Engineer: The target is the B12-binding domain of the methanol corrinoid protein from Methanosarcina barkeri: KGTVVCHVAEGDVHDIGKNIVTALLRANGYNVVDLGRDVPAEEVLAAVQKEKPIMLTGTALMTTTMYAFKEVNDMLLENGIKIPFACGGGAVNQDFVSQFALGVYGEEAADAPKIADAIIAGTTDV

The starting binder is a nanobody, numbered sequentially along its chain rather than by an antibody scheme: EVQLLESGGGEVQPGGSLRLSCAASGFTFSNYDMSWYRQAPGKQREWVSYILKNGSAYYAESVKGRFTISRDNAKNTLYLQMSSLRAEDTAVYYCAKLNGYVYPDEPGEDSVVWGQGTLVTVKP

Co-folded model of the target and the binder:
Amino acid sequence: KGTVVCHVAEGDVHDIGKNIVTALLRANGYNVVDLGRDVPAEEVLAAVQKEKPIMLTGTALMTTTMYAFKEVNDMLLENGIKIPFACGGGAVNQDFVSQFALGVYGEEAADAPKIADAIIAGTTDV
Amino acid sequence: EVQLLESGGGEVQPGGSLRLSCAASGFTFSNYDMSWYRQAPGKQREWVSYILKNGSAYYAESVKGRFTISRDNAKNTLYLQMSSLRAEDTAVYYCAKLNGYVYPDEPGEDSVVWGQGTLVTVKP
Repeated sequence: KGTVVCHVAEGDVHDIGKNIVTALLRANGYNVVDLGRDVPAEEVLAAVQKEKPIMLTGTALMTTTMYAFKEVNDMLLENGIKIPFACGGGAVNQDFVSQFALGVYGEEAADAPKIADAIIAGTTDV
Repeated sequence: EVQLLESGGGEVQPGGSLRLSCAASGFTFSNYDMSWYRQAPGKQREWVSYILKNGSAYYAESVKGRFTISRDNAKNTLYLQMSSLRAEDTAVYYCAKLNGYVYPDEPGEDSVVWGQGTLVTVKP
């Protein structure tokens, strides 16, 4: 179905939510590249360049760490990569995610496979 | 139907300038991110620049500081102002409508609608 890269924001060690996301994506037929937790934006970029996913996910449980997602968003765009970046976790909300161009809000872990399915279905447009 | 018609290409000396235009029709231009790609003879098509629907612009490292992408939503037109041109900039330049996820070297088949291309030749 496609590859999804998953990570927890730099400075954040809370990975239970990410692990639920990876399990649900795998159960729905996606190939998951799990970068783990406390992942610097440079490492996220390198993995995206290598694996060429259809979607990137990020999880953050602290308001201080969720701002790493903006750095990831900007690095992707600066490198010519335009992929959905599904962001979630207890600190994250729609208002925050709407601040950056690639962001898609995931309220719960089950949203990840739904978003991925929508990406595949929505790659053609008039 | 979606149509993208590039113009403004031509021959230029090194260090010169050109302005490319892309007239767009068949879709609500302001709702889509737009891009320029280029393809040199014998090479793969490569990303040059894109501009988001909100006006934010991003550039490949090889053209940063020399090229400026812009859009005029009232005229449904995408622009690329090229300056300080070099021999390696010789290529066919393509206007692109971005429908989905995009990588600089491997845009998905259904992710991009391409224009016809306009040739830019920078004489050695």

Where do they meet?

Analyst: All structures and binding effects here are computed, and none is measured. The site centres on the target loop from G80 to I83, the helix end before it, and a neighbouring loop carrying K52. In the binder's CDR3, V102 makes a backbone-to-backbone hydrogen bond with target K82, P104 rests on target G80, and Y101 and Y103 lie against target isoleucines. Binder D105 and E106 form salt bridges with target K52, as does D33 of CDR1 with target K82. Binder W47, Y50 and Y58 cover target L77 to G80.

Engineer: The first round changes the binder by Y32S and D105G. What happens?

Analyst: The pair is predicted to be neutral, so the starting design remains the incumbent, the best so far. Y32 in CDR1 only grazes target D125, and serine makes no lasting contact. Glycine at 105 gives up the salt bridge to target K52, and binder E106 loses its own too. Those bridges may be dispensable, or new contacts, such as binder Y50 and L52 against target K82, may compensate.

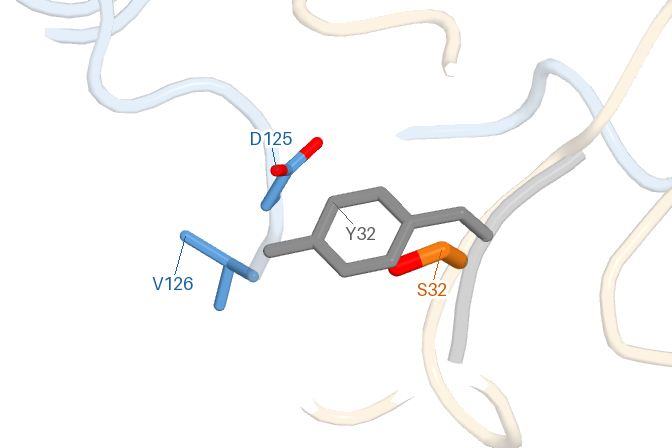
Y32S is shown with the old side chain in gray, the new one in orange, and target D125 and V126 in blue. These views use one predicted model apiece and draw its polar contacts as dashes; the text follows the consensus of the predictions, so the two can differ.

Engineer: What about G100P, V102I and E106D, all in CDR3?

Analyst: They give a large predicted loss. Beforehand, G100 and V102 sit by target K82 and E106 pairs with target K52; afterwards the binder cannot be placed reliably. Proline may forbid a loop shape that glycine allows, but this round cannot assign the blame.

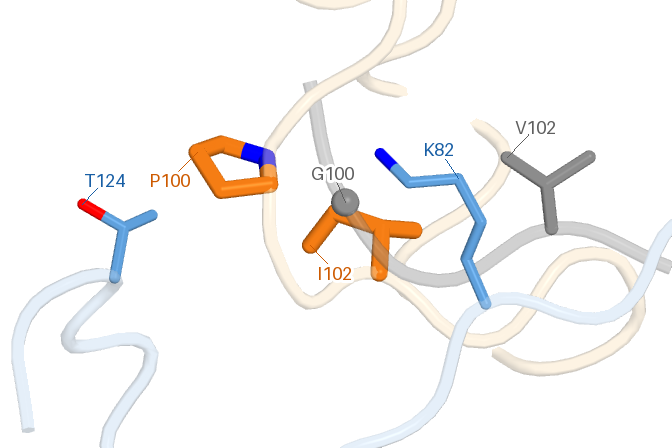
G100P and V102I appear with target K82 and T124, the old binder overlaid on the new pose.

Engineer: And Y32H alone?

Analyst: It scores level with the incumbent and is not kept. Histidine brushes target D125 just as tyrosine does, which suggests this position is peripheral.

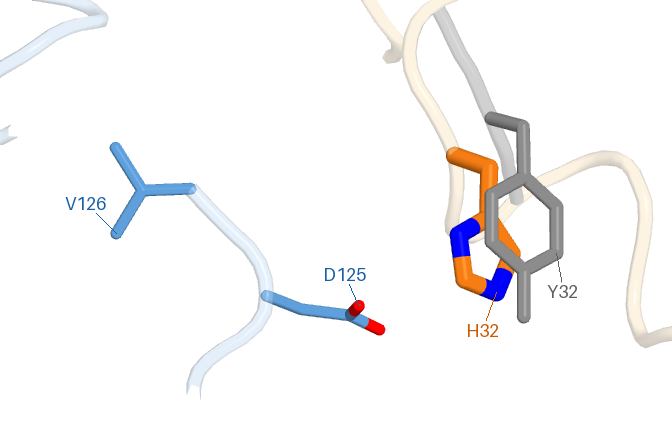
Y32H is drawn with target D125 and V126.

Engineer: How do L98K, N99R and P104Q fare?

Analyst: That design is a far poorer predicted binder. In the incumbent's CDR3, L98 and N99 lightly touch target K82 and D125 respectively, and P104 lies on target G80. The variant has no trustworthy placement, so its contacts explain nothing. Added positive charge near a target lysine is one possible cause.

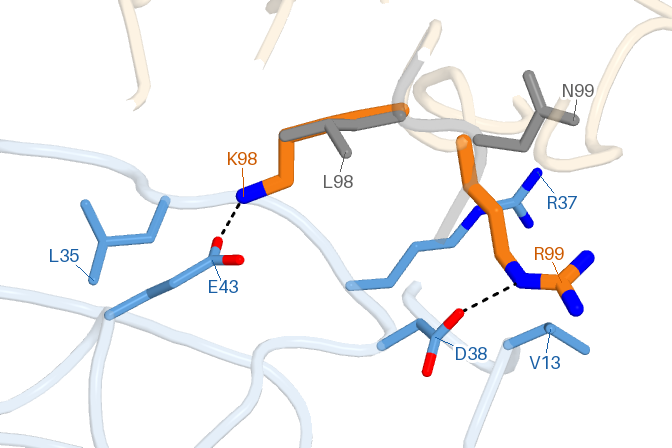
N99R and L98K appear with target V13, L35, R37, D38 and E43, the old binder overlaid on the new pose.

Engineer: What comes of V102I with D105K?

Analyst: Together they are predicted to be strongly deleterious. V102 originally bonds to the backbone of target K82 and D105 pairs with target K52, but the variant's binding mode is uncertain. Since glycine at 105 is tolerated in the first round, repulsion between lysines seems likelier than simple loss of the bridge, though V102I may contribute.

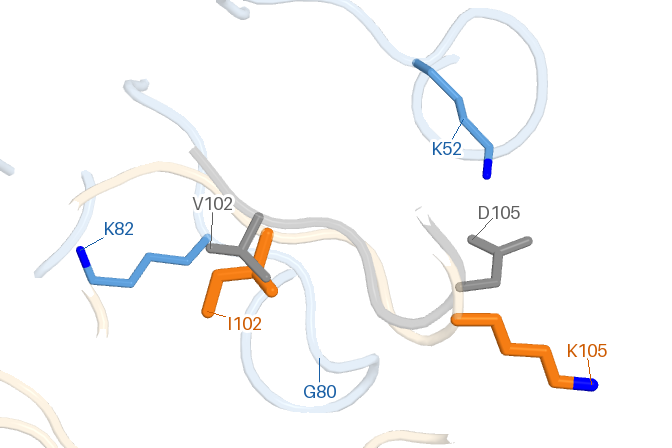
V102I and D105K are shown with target K52, G80 and K82.

Engineer: What does D110Q do?

Analyst: It is predicted to be neutral, and the incumbent stays. This CDR3 aspartate has no stable contact, whereas glutamine reaches target V126. Binder Y58 also gains a hydrogen bond to target D74, so extra contacts need not improve a prediction.

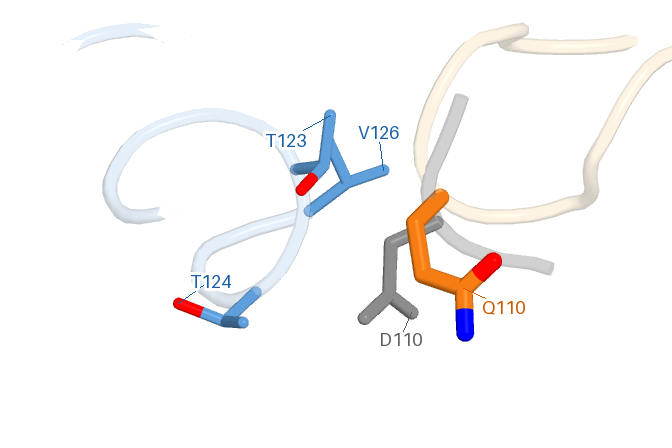
D110Q is drawn with target T123, T124 and V126.

Engineer: And K97R?

Analyst: It gives a slight predicted gain and becomes the incumbent. The change keeps a positive charge at the base of CDR3. Neither side chain holds a contact with the target, so the contacts leave the gain unexplained.

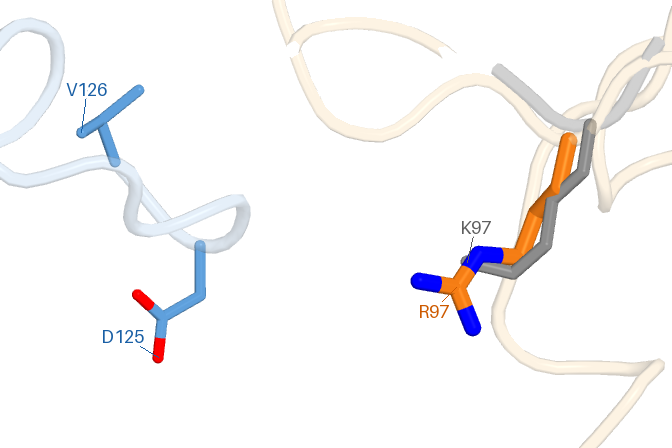
K97R appears with target D125 and V126.

Engineer: How does V102P compare with that?

Analyst: It scores below the incumbent. Valine pairs its backbone with target K82, while proline only skims target G80. Proline lacks an amide hydrogen and restricts the backbone, which plausibly breaks the pairing. A new hydrogen bond from binder G100 to target K82 apparently does not make up for it.

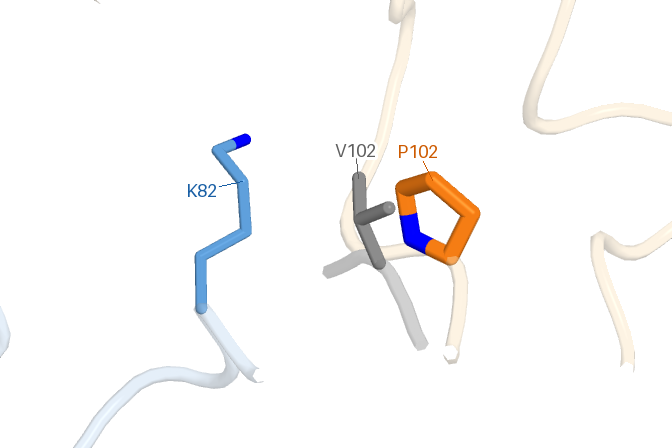
V102P is shown with target K82.

Engineer: What about D33E in CDR1?

Analyst: It is a predicted loss. Glutamate keeps both the packing and the salt bridge with target K82, but binder W47 leaves target E78 and N79, and binder Y50 switches its hydrogen bonding from the backbone of target G80 to that of L77 and I81. The longer side chain may preserve the bridge at the cost of shifting its neighbours.

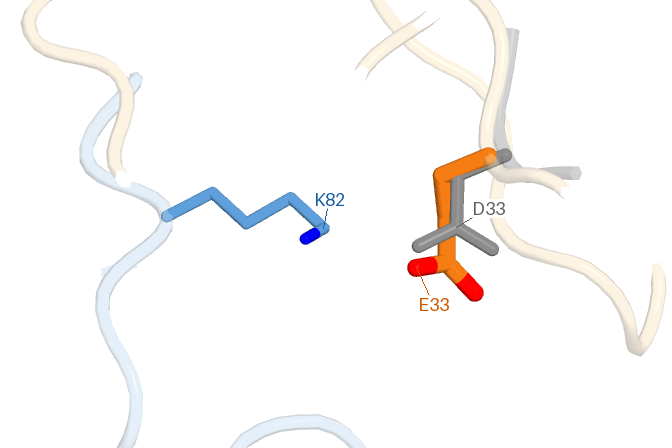
D33E is drawn with target K82.

Engineer: And V102I by itself?

Analyst: It scores slightly below the incumbent and is set aside. Isoleucine retains the backbone bond to target K82 and adds packing against it, while binder Y101 loses target I54 and I119, perhaps a marginally poor trade. So mild an effect suggests V102I alone does not account for the earlier large losses.

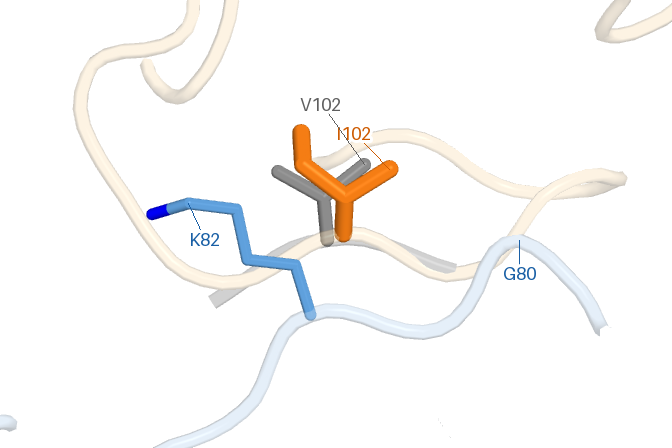
V102I appears with target G80 and K82.

Engineer: What happens with V102I and P104I together?

Analyst: This is a far better predicted binder and the new incumbent. I104 still lies on target G80 but now also forms a backbone-to-backbone hydrogen bond with it, probably because replacing proline frees an amide hydrogen. With I102 bonded to target K82, CDR3 pairs along more of the target loop. Elsewhere, framework K64 gains a salt bridge to target E78, and binder Y50 and L52 engage target L77, while binder W47 loses its packing. Comparison with the previous round credits P104I, at least when I102 is present.

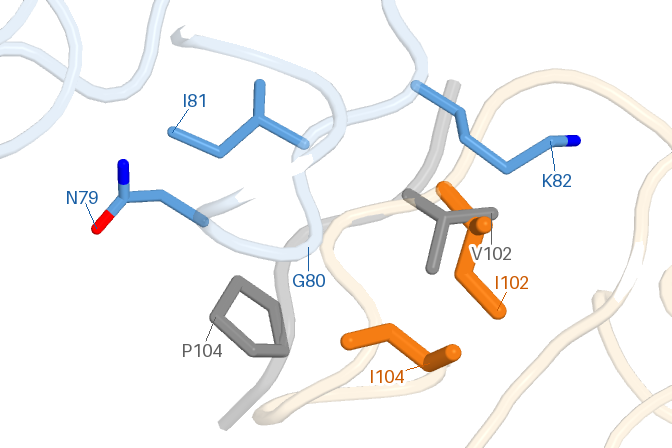
V102I and P104I are shown with target N79, G80, I81 and K82.

Engineer: What of R97K, I104L and E106D?

Analyst: The set is predicted to be beneficial and is carried forward. Position 97 returns to lysine, still without a stable contact. L104 keeps the backbone bond and packing at target G80 and also reaches target K82, while binder W47 regains target G80. The shorter D106 loses its salt bridge and scarcely meets target K52. Leucine's shape may fit better, but no change is isolated here.

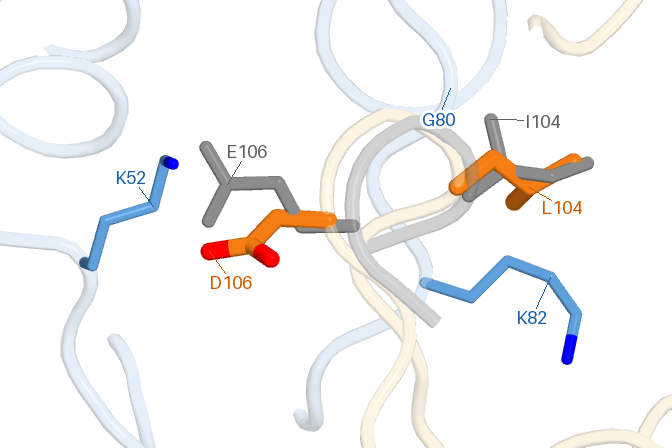
I104L and E106D are drawn with target K52, G80 and K82.

Engineer: How about N31L with Y50W?

Analyst: They score far below the incumbent. Position 31 in CDR1 has no lasting contact either way. In CDR2, W50 keeps tyrosine's contacts, including a hydrogen bond to the backbone of target L77, and adds target I81. However, binder I102 and L104 stop packing against target K82, binder K64 loses its bridge, and binder D33 comes near the like-charged target D125. The larger ring may displace the binder, although N31L cannot be excluded.

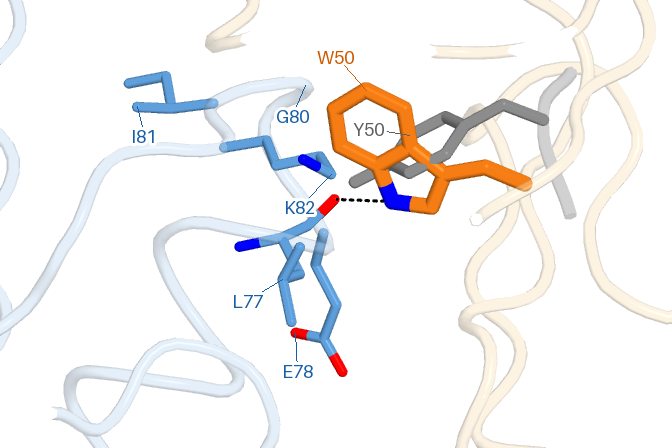
Y50W appears with target L77, E78, G80, I81 and K82.

Engineer: And Y101W?

Analyst: It brings a slight predicted gain and is kept. Tyrosine at this CDR3 position lies against target K82, I83 and P84. Tryptophan holds those and extends to target L102 and V104, so its broader ring probably covers more hydrophobic surface.

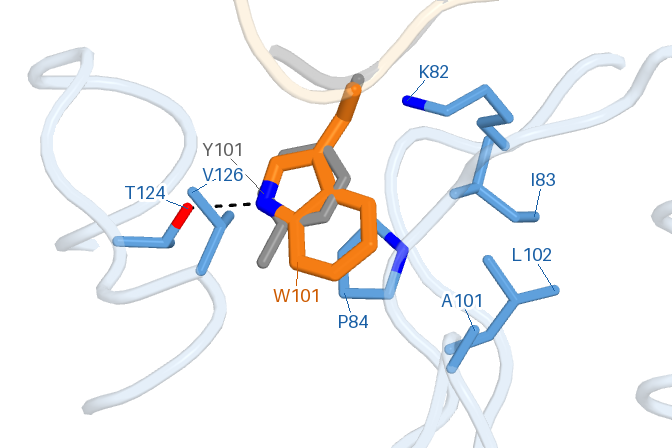
Y101W is shown with target K82, I83, P84, L102 and V104, among others.

Engineer: Which design is best overall?

Analyst: That latest incumbent, a far better predicted binder than the start, with a confidently modelled interface: EVQLLESGGGEVQPGGSLRLSCAASGFTFSNYDMSWYRQAPGKQREWVSYILKNGSAYYAESVKGRFTISRDNAKNTLYLQMSSLRAEDTAVYYCAKLNGWIYLDDPGEDSVVWGQGTLVTVKP

It differs from the start by Y101W, V102I, P104L and E106D.

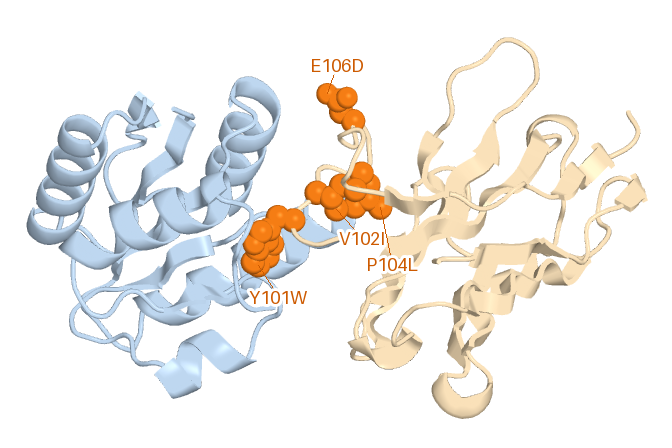
The whole final complex has the target in pale blue, the binder in pale orange, and side chains that differ from the start as orange spheres.

Engineer: So what does this target want from a binder?

Analyst: The predictions favor a CDR3 that pairs its backbone with the target loop, binder 102 with target K82 and binder 104 with target G80. Aliphatic residues suit both positions, with isoleucine and leucine in the best design. They also favor a large aromatic at binder 101 for the hydrophobic patch around target I83 and P84.

Around that core, the best model has the short acid D33 on target K82, and binder Y50, L52 and Y58 against target L77. Binder Y103 lies on target I81 and I83, and salt bridges join binder K64 to target E78 and binder D105 to target K52. Binder L52, Y58, K64 and Y103 are never varied, so their preferences are unknown.

In the binder, the predictions argue against proline at 102 or 104 and glutamate at 33. With less certainty, because the changes come in groups, they also disfavor proline at 100, tryptophan at 50, and positive charge at 98, 99 or 105.